Scientist: What kind of surface does this minibinder cover on the HD domain-containing protein from Acidovorax?

The target sequence is MTDPFVSVDLDTADSPHYLRALTDMADRRTVVADAAIYTDNGIKLVEKGARIDSRLYDRLVQHKLREPIDRHLSIENPVDVPALLAAGQALIAEEALPNMLAEALGPSAARLLAPLRSLPLPAPMACKLTVMRDQRPELFEHSLQMMTVAMFLGIKSGLAERDCSTLAAAALLHDLGVLHMDPAWSDPDQG

The starting binder is MTIDELIEAIEDRRDANPNNSKVREASDLLIYALKIFESFGDPEIDYDAIEEAIEEFLEFIAG

Predicted complex (target, then binder):
């Protein structure tokens, strides 16, 4: 796999830990099925237009779905490009390390968030980022920090803008798989 | 230099500064970013230029 975007496995969305996080998020913000959700053997679990909430978790985890659950969801206030830009700008203004990266770059600091402006953000990826922002905000912040570090290194090493953007996007997205892990086992003492 | 050599140098610097939380946090993030660069696999990435940028930055945050 040589394409960084291909290394993000959008089809791993249905682990019990991700389903728990998604349905817990759905209690706090409106999440609606844009299409009926079926099991792989044809049972309809969710009607088109139905609202998702945490009561659905047990039914979802007991079945293998025909498609990943986040393929056809509409989410209130999702992570989108403007939300990522605002979060990145706040991070640079408020957190020591990204702020110091910007200071070290001087005029080139304007480029730190440039990859976000053209980021392709398919619906399952936007959903995963929204779940991360809601349920694992420390991980969401870490992912944005990783993007700024990758962009810093790309700028300083003289990489072409396309390569900088590719590496920055890979850094942003590389931890989406953590949403599938038991939160107790993903914490800092793993050393 | 190789990317593995660069990662080792950063780890050595991190471990030599156990009480400097800025150096430790920056070093950990830099190591993560380098592992992403490694998985990217572009042979044209100039790791000597990256080492120079890392050294400049770590010296900047140290002081």
């Amino acid at each position: 796999m040589t394409d960084p975007f291909v290394s993000v496995d959008l089809d791993t969305a249905d682990s019990p830990h991700y389903l728990r996080a998604l349905t817990d998020m759905a209690d706090r913000r409106t999440v609606v099925a844009d299409a009926a959700i079926y099991t792989d053997n044809g049972i309809k679990l969710v009607e088109k237009g139905a609202r998702i909430d945490s009561r659905l978790y047990d039914r979802l985890v007991q079945h293998k779905l025909r498609e990943p659950i986040d393929r056809h969801l509409s989410i209130e206030n999702p992570v989108d490009v403007p939300a990522l830009l605002a979060a990145g700008q706040a991070l640079i203004a408020e957190e020591a390390l990204p702020n110091m990266l910007a200071e070290a770059l001087g005029p080139s600091a304007a480029r730190l968030l440039a990859p976000l402006r053209s980021l392709p953000l398919p619906a399952p990826m936007a959903c995963k980022l929204t779940v991360m922002r809601d349920q694992r905000p420390e991980l969401f912040e870490h992912s944005l920090q990783m993007m700024t570090v990758a962009m810093f290194l790309g700028i300083k090493s003289g990489l072409a803008e396309r390569d900088c953007s590719t590496l920055a996007a890979a850094a942003l997205l590389h931890d989406l798989g953590v949403l599938h892990m038991d939160p107790a086992w993903s914490d800092p003492d793993q050393g | 230099m190789t990317i593995d050599e660069l990662i080792e140098a950063i780890e050595d610097r991190r471990d030599a500064n156990p009480n400097n939380s800025k150096v430790r946090e920056a070093s950990d993030l830099l190591i993560y970013a380098l592992k992403i660069f490694e998985s990217f696999g572009d042979p044209e990435i100039d790791y000597d230029a990256i080492e120079e940028a890392i050294e400049e930055f770590l010296e900047f945050i140290a002081g």

Colleague: A largely hydrophobic patch of helices with polar edges, met by the binder's second and third helices. All structures and binding effects here are computed, not measured. Each candidate is compared with the parent, the best design so far. Edited residues are the binder's, and the residues they touch are the target's.

Scientist: F37 rests on target L153 and L167, and F57 on L97, M100 and L101. Do F37I and F57Y give the target a stronger partner?

Colleague: No, a much weaker one is predicted, with no reliable placement on the target. Both edits alter hydrophobic contacts, but their effects can't be separated.

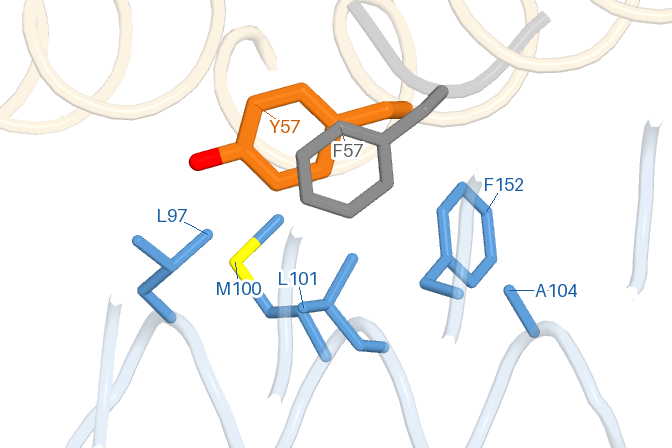
F57Y near target L97, M100 and L101, with the old side chain gray, the new one orange and target residues blue. In every panel, a dashed line is a polar contact in that particular model; the text goes by what most predictions agree on, which may be fewer bonds.

Scientist: Suppose F37N and F57V change those same positions, with I45L where the loop grazes target L159. What happens?

Colleague: Binding would probably weaken, and the pose is uncertain. Polar asparagine may suit the target's leucines poorly, and valine has less reach than a ring.

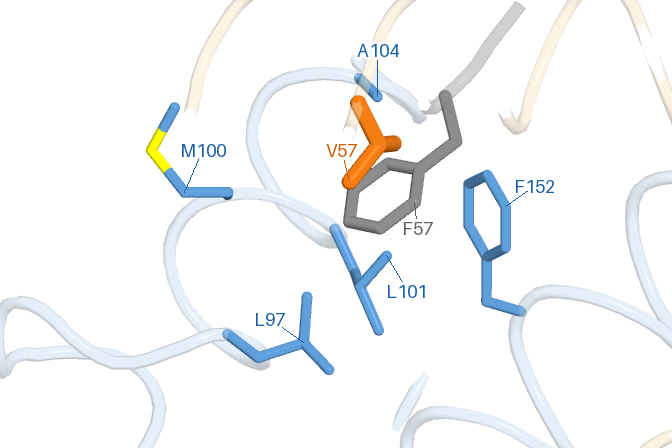
F57V near target L97, M100 and L101.

Scientist: L29 meets target L97, M146 and V149, and F60 meets M100 and E103. Will L29V and F60H, with F37L, let the binder engage more strongly?

Colleague: No, less strongly, by prediction. No dependable pose emerges, though smaller or more polar side chains could cover this patch less well.

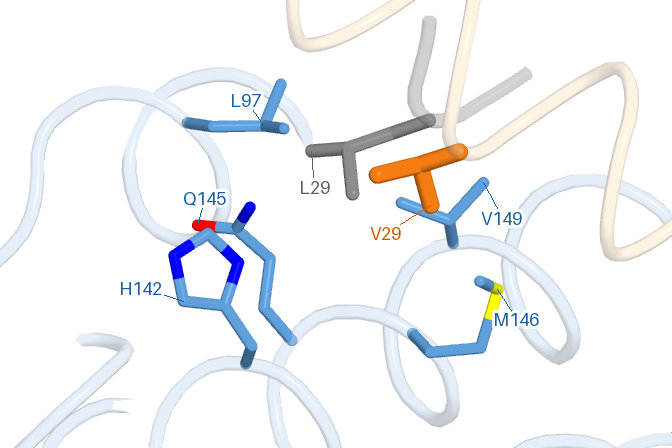
L29V near target L97, M146 and V149.

Scientist: F40 touches target P4, T166 and L167, and A53 touches K156. After F40V, A53Y and F60Y, does the binder attach better?

Colleague: No, it is expected to attach far less well. Tyrosine might crowd the space alanine occupies, but without a settled pose that is a guess.

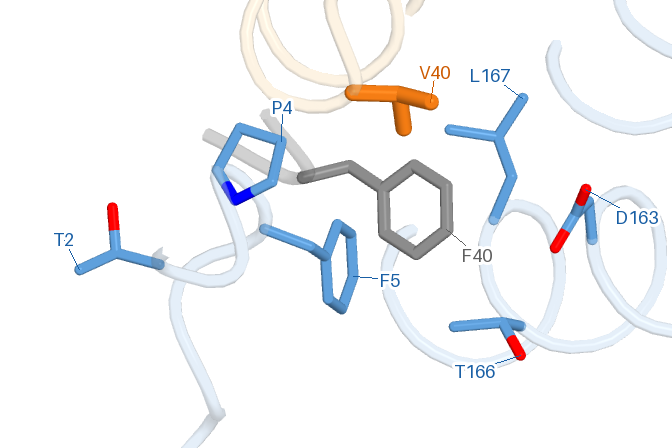
F40V near target P4, T166 and L167.

Scientist: L30 lies against target V149 and L153. Does L30S, with F57W and F60V, improve complementarity?

Colleague: No, predicted binding worsens, and the placement is unresolved. Serine gives up hydrophobic surface, which may matter, but both phenylalanines change too.

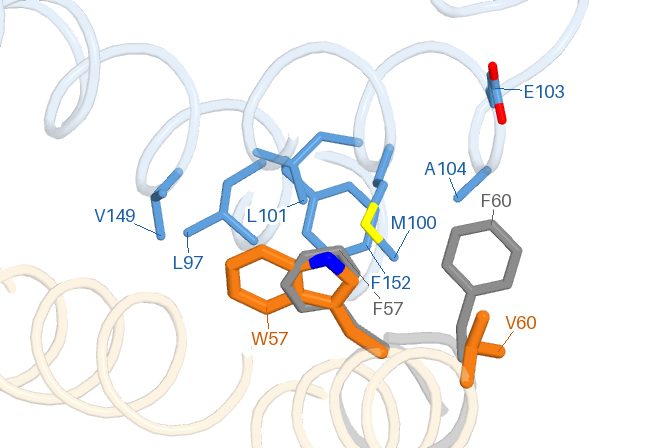
F57W and F60V near target L97, M100, L101 and E103.

Scientist: A26 brushes target L97, and I61 rests on M100. Do A26S and I61P, with F37M, make a stronger partner?

Colleague: No, a weaker one in the model, with no trustworthy pose. Proline lacks a backbone amide hydrogen and could fray the last helix.

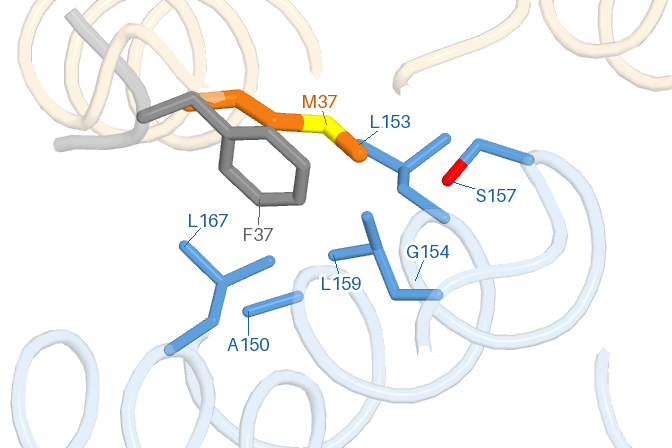
F37M near target L153 and L167.

Scientist: A49 just reaches target S157. Suppose A49K is paired with F57Y?

Colleague: Binding would probably weaken a great deal. Lysine might repel nearby target K156, but there is no firm pose to check.

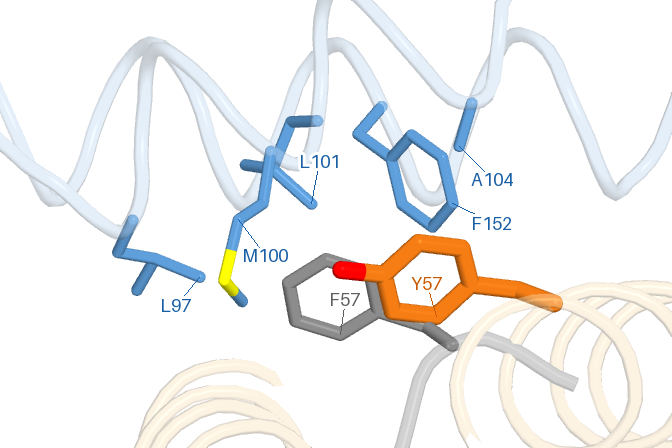
F57Y near target L97, M100, L101 and F152.

Scientist: I50 sits against target S157. Will I50V, with L30V and I45L, strengthen engagement?

Colleague: No, it is predicted to weaken, and the binder's position is uncertain. Both valines shorten a contacting side chain, possibly leaving gaps.

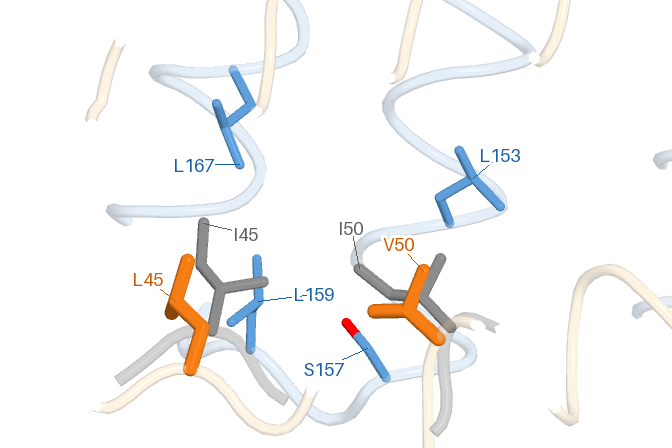
I45L and I50V near target L153, S157 and L159, with the variant laid onto the parent's pose.

Scientist: E56 has no steady contact. After E56K, with A53L by target K156 and I61F by M100, does the binder attach better?

Colleague: No, far less well, the prediction says, and no clear pose forms. Added bulk and positive charge near K156 are plausible causes.

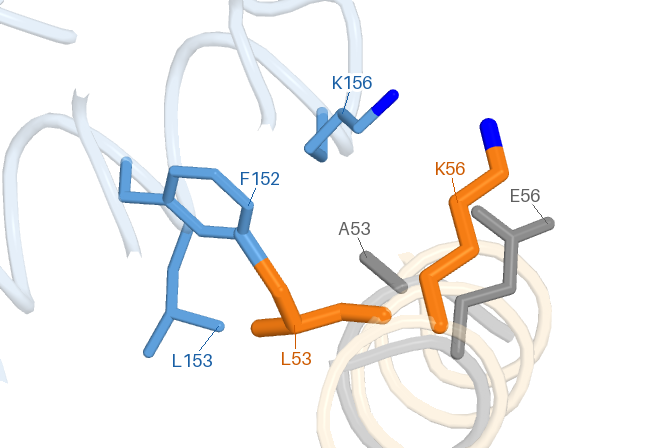
A53L and E56K near target F152, L153 and K156.

Scientist: Do I50L, at target S157, and F60L, at M100 and E103, improve complementarity?

Colleague: Yes, predicted binding improves greatly, and this becomes the parent. L50 reaches L153 as well as S157, while L60 keeps M100. Binder D46 gains a backbone-to-backbone hydrogen bond with S157, and binder D42 no longer sits near the like charge of D163. The leucines may let the helix seat better, though neither is tested alone.

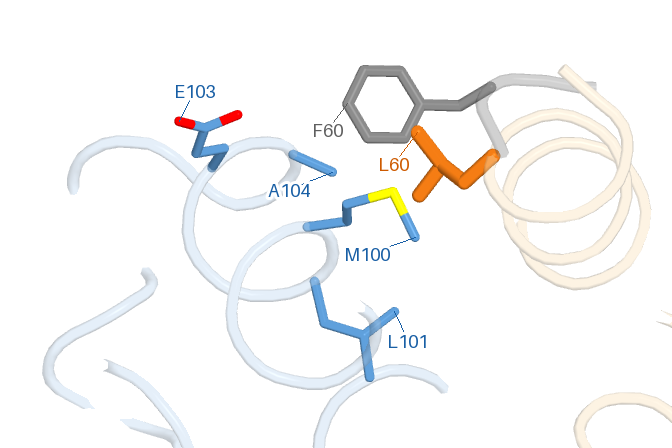
F60L near target M100, E103 and A104.

Scientist: Now A33 touches target A150, F40 touches L159, D163, T166 and L167, and P43 skims L159. Do A33V, F40L and P43L make a stronger partner?

Colleague: Yes, a stronger one is predicted, and all three carry forward. V33 spans V149, A150 and L153, L40 lies on T166, L167 and A170, and L43 meets D163. Valine probably fills room that alanine leaves empty, but the credit belongs to the set.

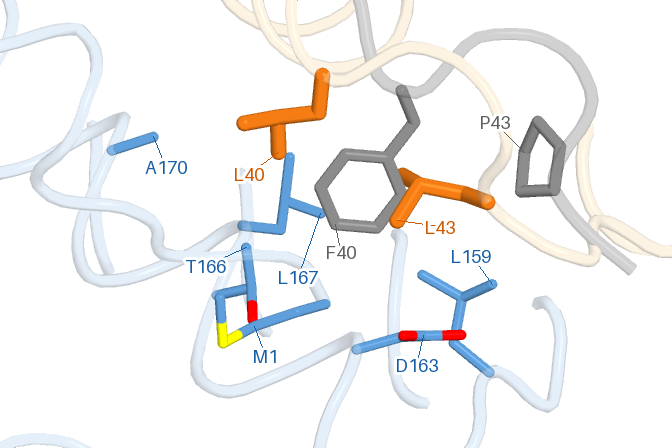
F40L and P43L near target D163, T166, L167 and A170.

Scientist: In this parent, L50 covers target L153 and S157, F57 covers L97, L101, V149 and F152, and L60 covers A104 and F152. Suppose we introduce L50A, F57E and L60A?

Colleague: Binding would probably fall sharply. A50 only grazes S157, A60 only grazes M100, and E57 keeps just F152. The likely cost is lost hydrophobic packing, plus a charge facing a nonpolar pocket.

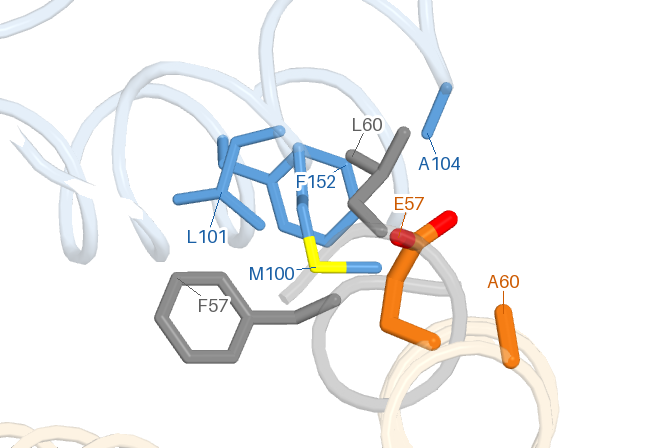
F57E and L60A near target M100, L101, A104 and F152, with the parent laid onto the new pose.

Scientist: I45 and I54 lightly touch target L159 and L153 respectively, and A49 rests on S157. Will I45S, A49Q and I54F strengthen engagement?

Colleague: No, it is computed to be far weaker, with no reliable pose. Such modest contacts don't explain that. The isoleucines may support the binder's own fold.

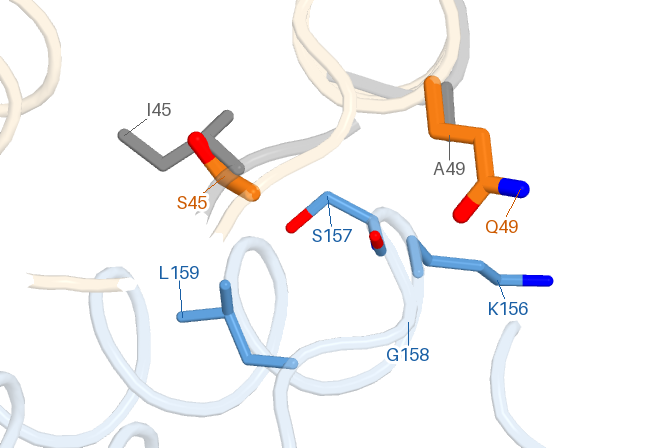
A49Q and I45S near target S157 and L159.

Scientist: After A49E at target S157 and F57Y in the pocket by L97 and L101, does the binder attach better?

Colleague: No, about as before in the model, so the parent stays. E49 keeps S157, and Y57 keeps L97, L101, V149 and F152. Here the pocket seems to accept either ring.

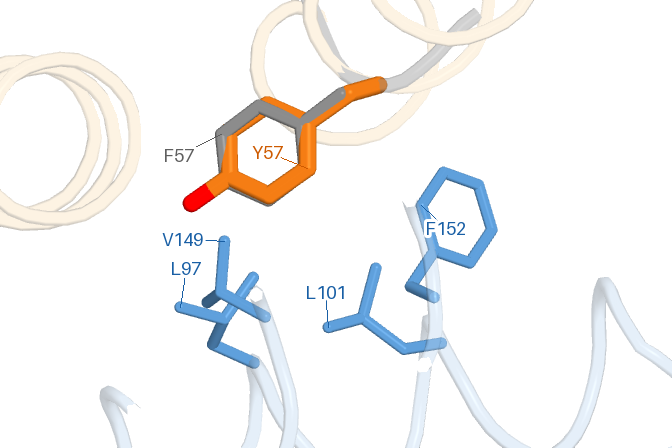
F57Y near target L97, L101, V149 and F152.

Scientist: Y32 lies on target M146 and H174 and hydrogen-bonds to H174 and D175. F37 still meets L153 and L167. Does Y32G, with F37I and F57Y, improve complementarity?

Colleague: Yes, predicted binding improves, making this the parent. G32 hardly reaches M146, I37 keeps L167, and Y57 holds the same pocket. Binder A26 gains L97, and L29 gains Q145 and V149, so removing the bulky Y32 may let the helix settle differently. F37I and F57Y fare very badly on the starting design, so their effect apparently depends on the surrounding residues.

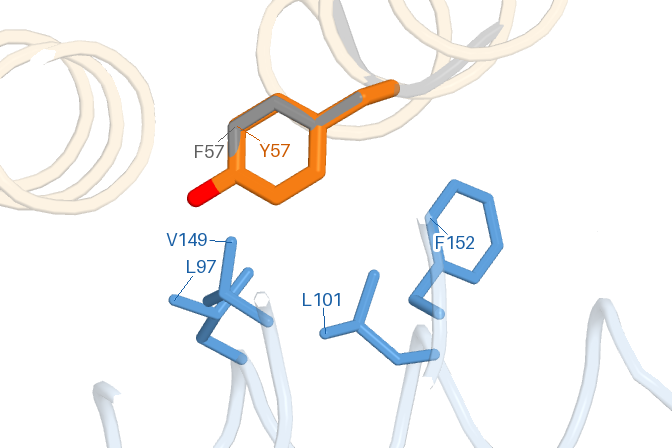
F57Y beside target L97, L101, V149 and F152.

Scientist: D42 has no lasting contact, E44's backbone hydrogen-bonds to target D163, and A49 meets S157. Do D42Q, E44S and A49P make a stronger partner?

Colleague: No, an equivalent one is predicted, and the parent stays. Q42 remains out of contact, P49 keeps S157, and S44 keeps the bond, presumably because the backbone supplies it.

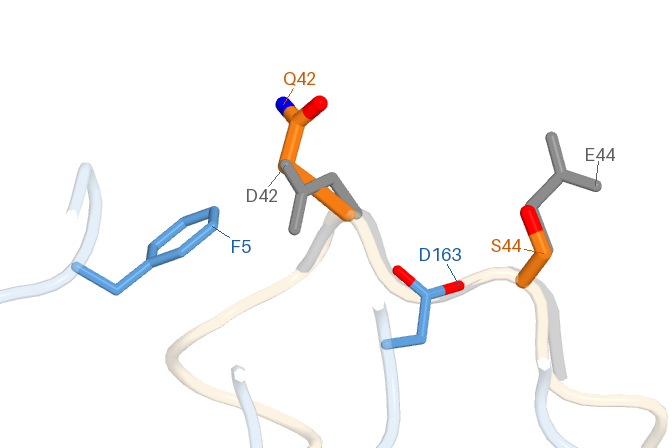
E44S and D42Q near target F5 and D163.

Scientist: I37 touches target L167, and A53 touches K156. Suppose they become I37M and A53W?

Colleague: Binding would probably weaken greatly. M37 adds L153, and W53 adds L101, F152 and L153, yet binder E44 loses its bond to D163 and A49 leaves S157. Tryptophan may wedge the surfaces apart, so more contacts at one position need not mean a better fit.

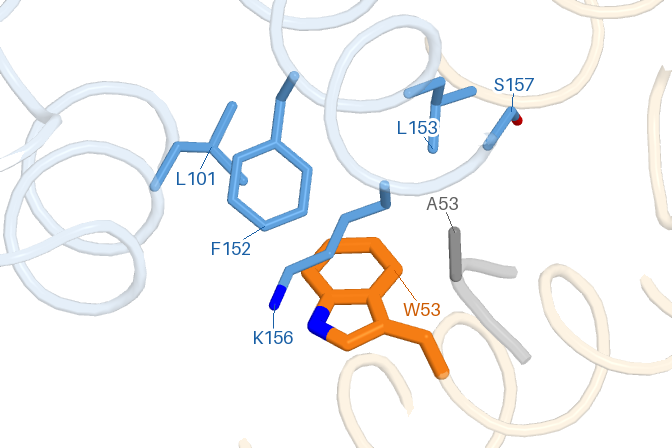
A53W near target L101, F152, L153 and K156.

Scientist: V33 nestles among target M146, V149, A150 and L153. Will V33Y, with E44M at the bond to D163, strengthen engagement?

Colleague: No, weaker engagement is expected. Y33 keeps A150 and L153 and reaches L167, but loses M146 and V149. M44 loses the bond and merely brushes L159. The ring may be too large for valine's niche, shifting the binder.

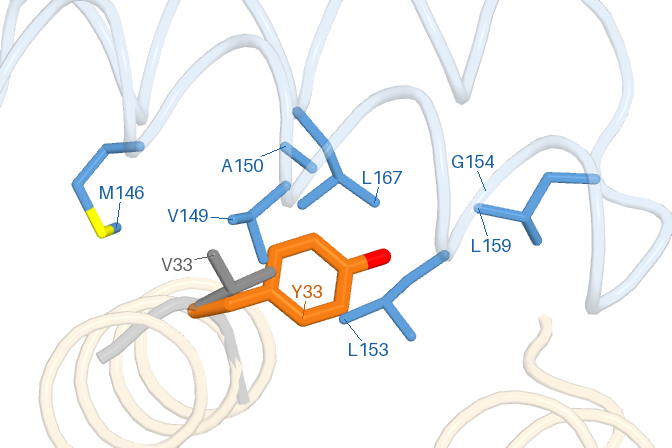
V33Y near target M146, V149, A150, L153 and L167.

Scientist: Which design comes out best overall?

Colleague: The one carrying Y32G, A33V, F37I, F40L, P43L, I50L, F57Y and F60L. It is predicted to bind far better than the start, with a confidently modelled interface.

Its sequence is MTIDELIEAIEDRRDANPNNSKVREASDLLIGVLKIIESLGDLEIDYDALEEAIEEYLELIAG

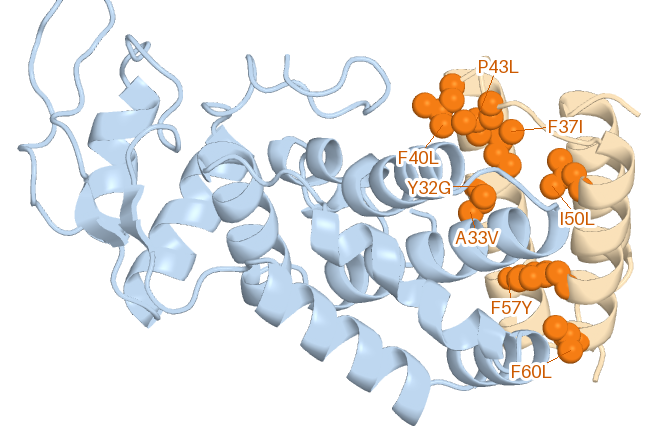
The final complex, with the target pale blue, the binder pale orange and side chains that differ from the start as orange spheres.

Scientist: So what does this target want from a binder?

Colleague: The predictions favor closely fitted hydrophobic side chains. On the binder's second helix, L29, L30 and compact V33 cover the target patch around M146, V149 and L153. Aliphatic I36, I37 and L40, with loop residue L43, cover the stretch from L159 to H174. The third helix does best with leucine at 50, an aromatic ring at 57 against target L97, L101, V149 and F152, and leucine at 60 against M100, A104 and F152. At the edges, binder E44's backbone bonds to target D163, and binder E56 forms a salt bridge with target K156.

The predictions disfavor candidates with bulky rings at 33 or 53, charge at 57, or alanines at 50 and 60. Those edits all come in combinations, so they are cautions about size and chemistry, and each needs judging against its own parent.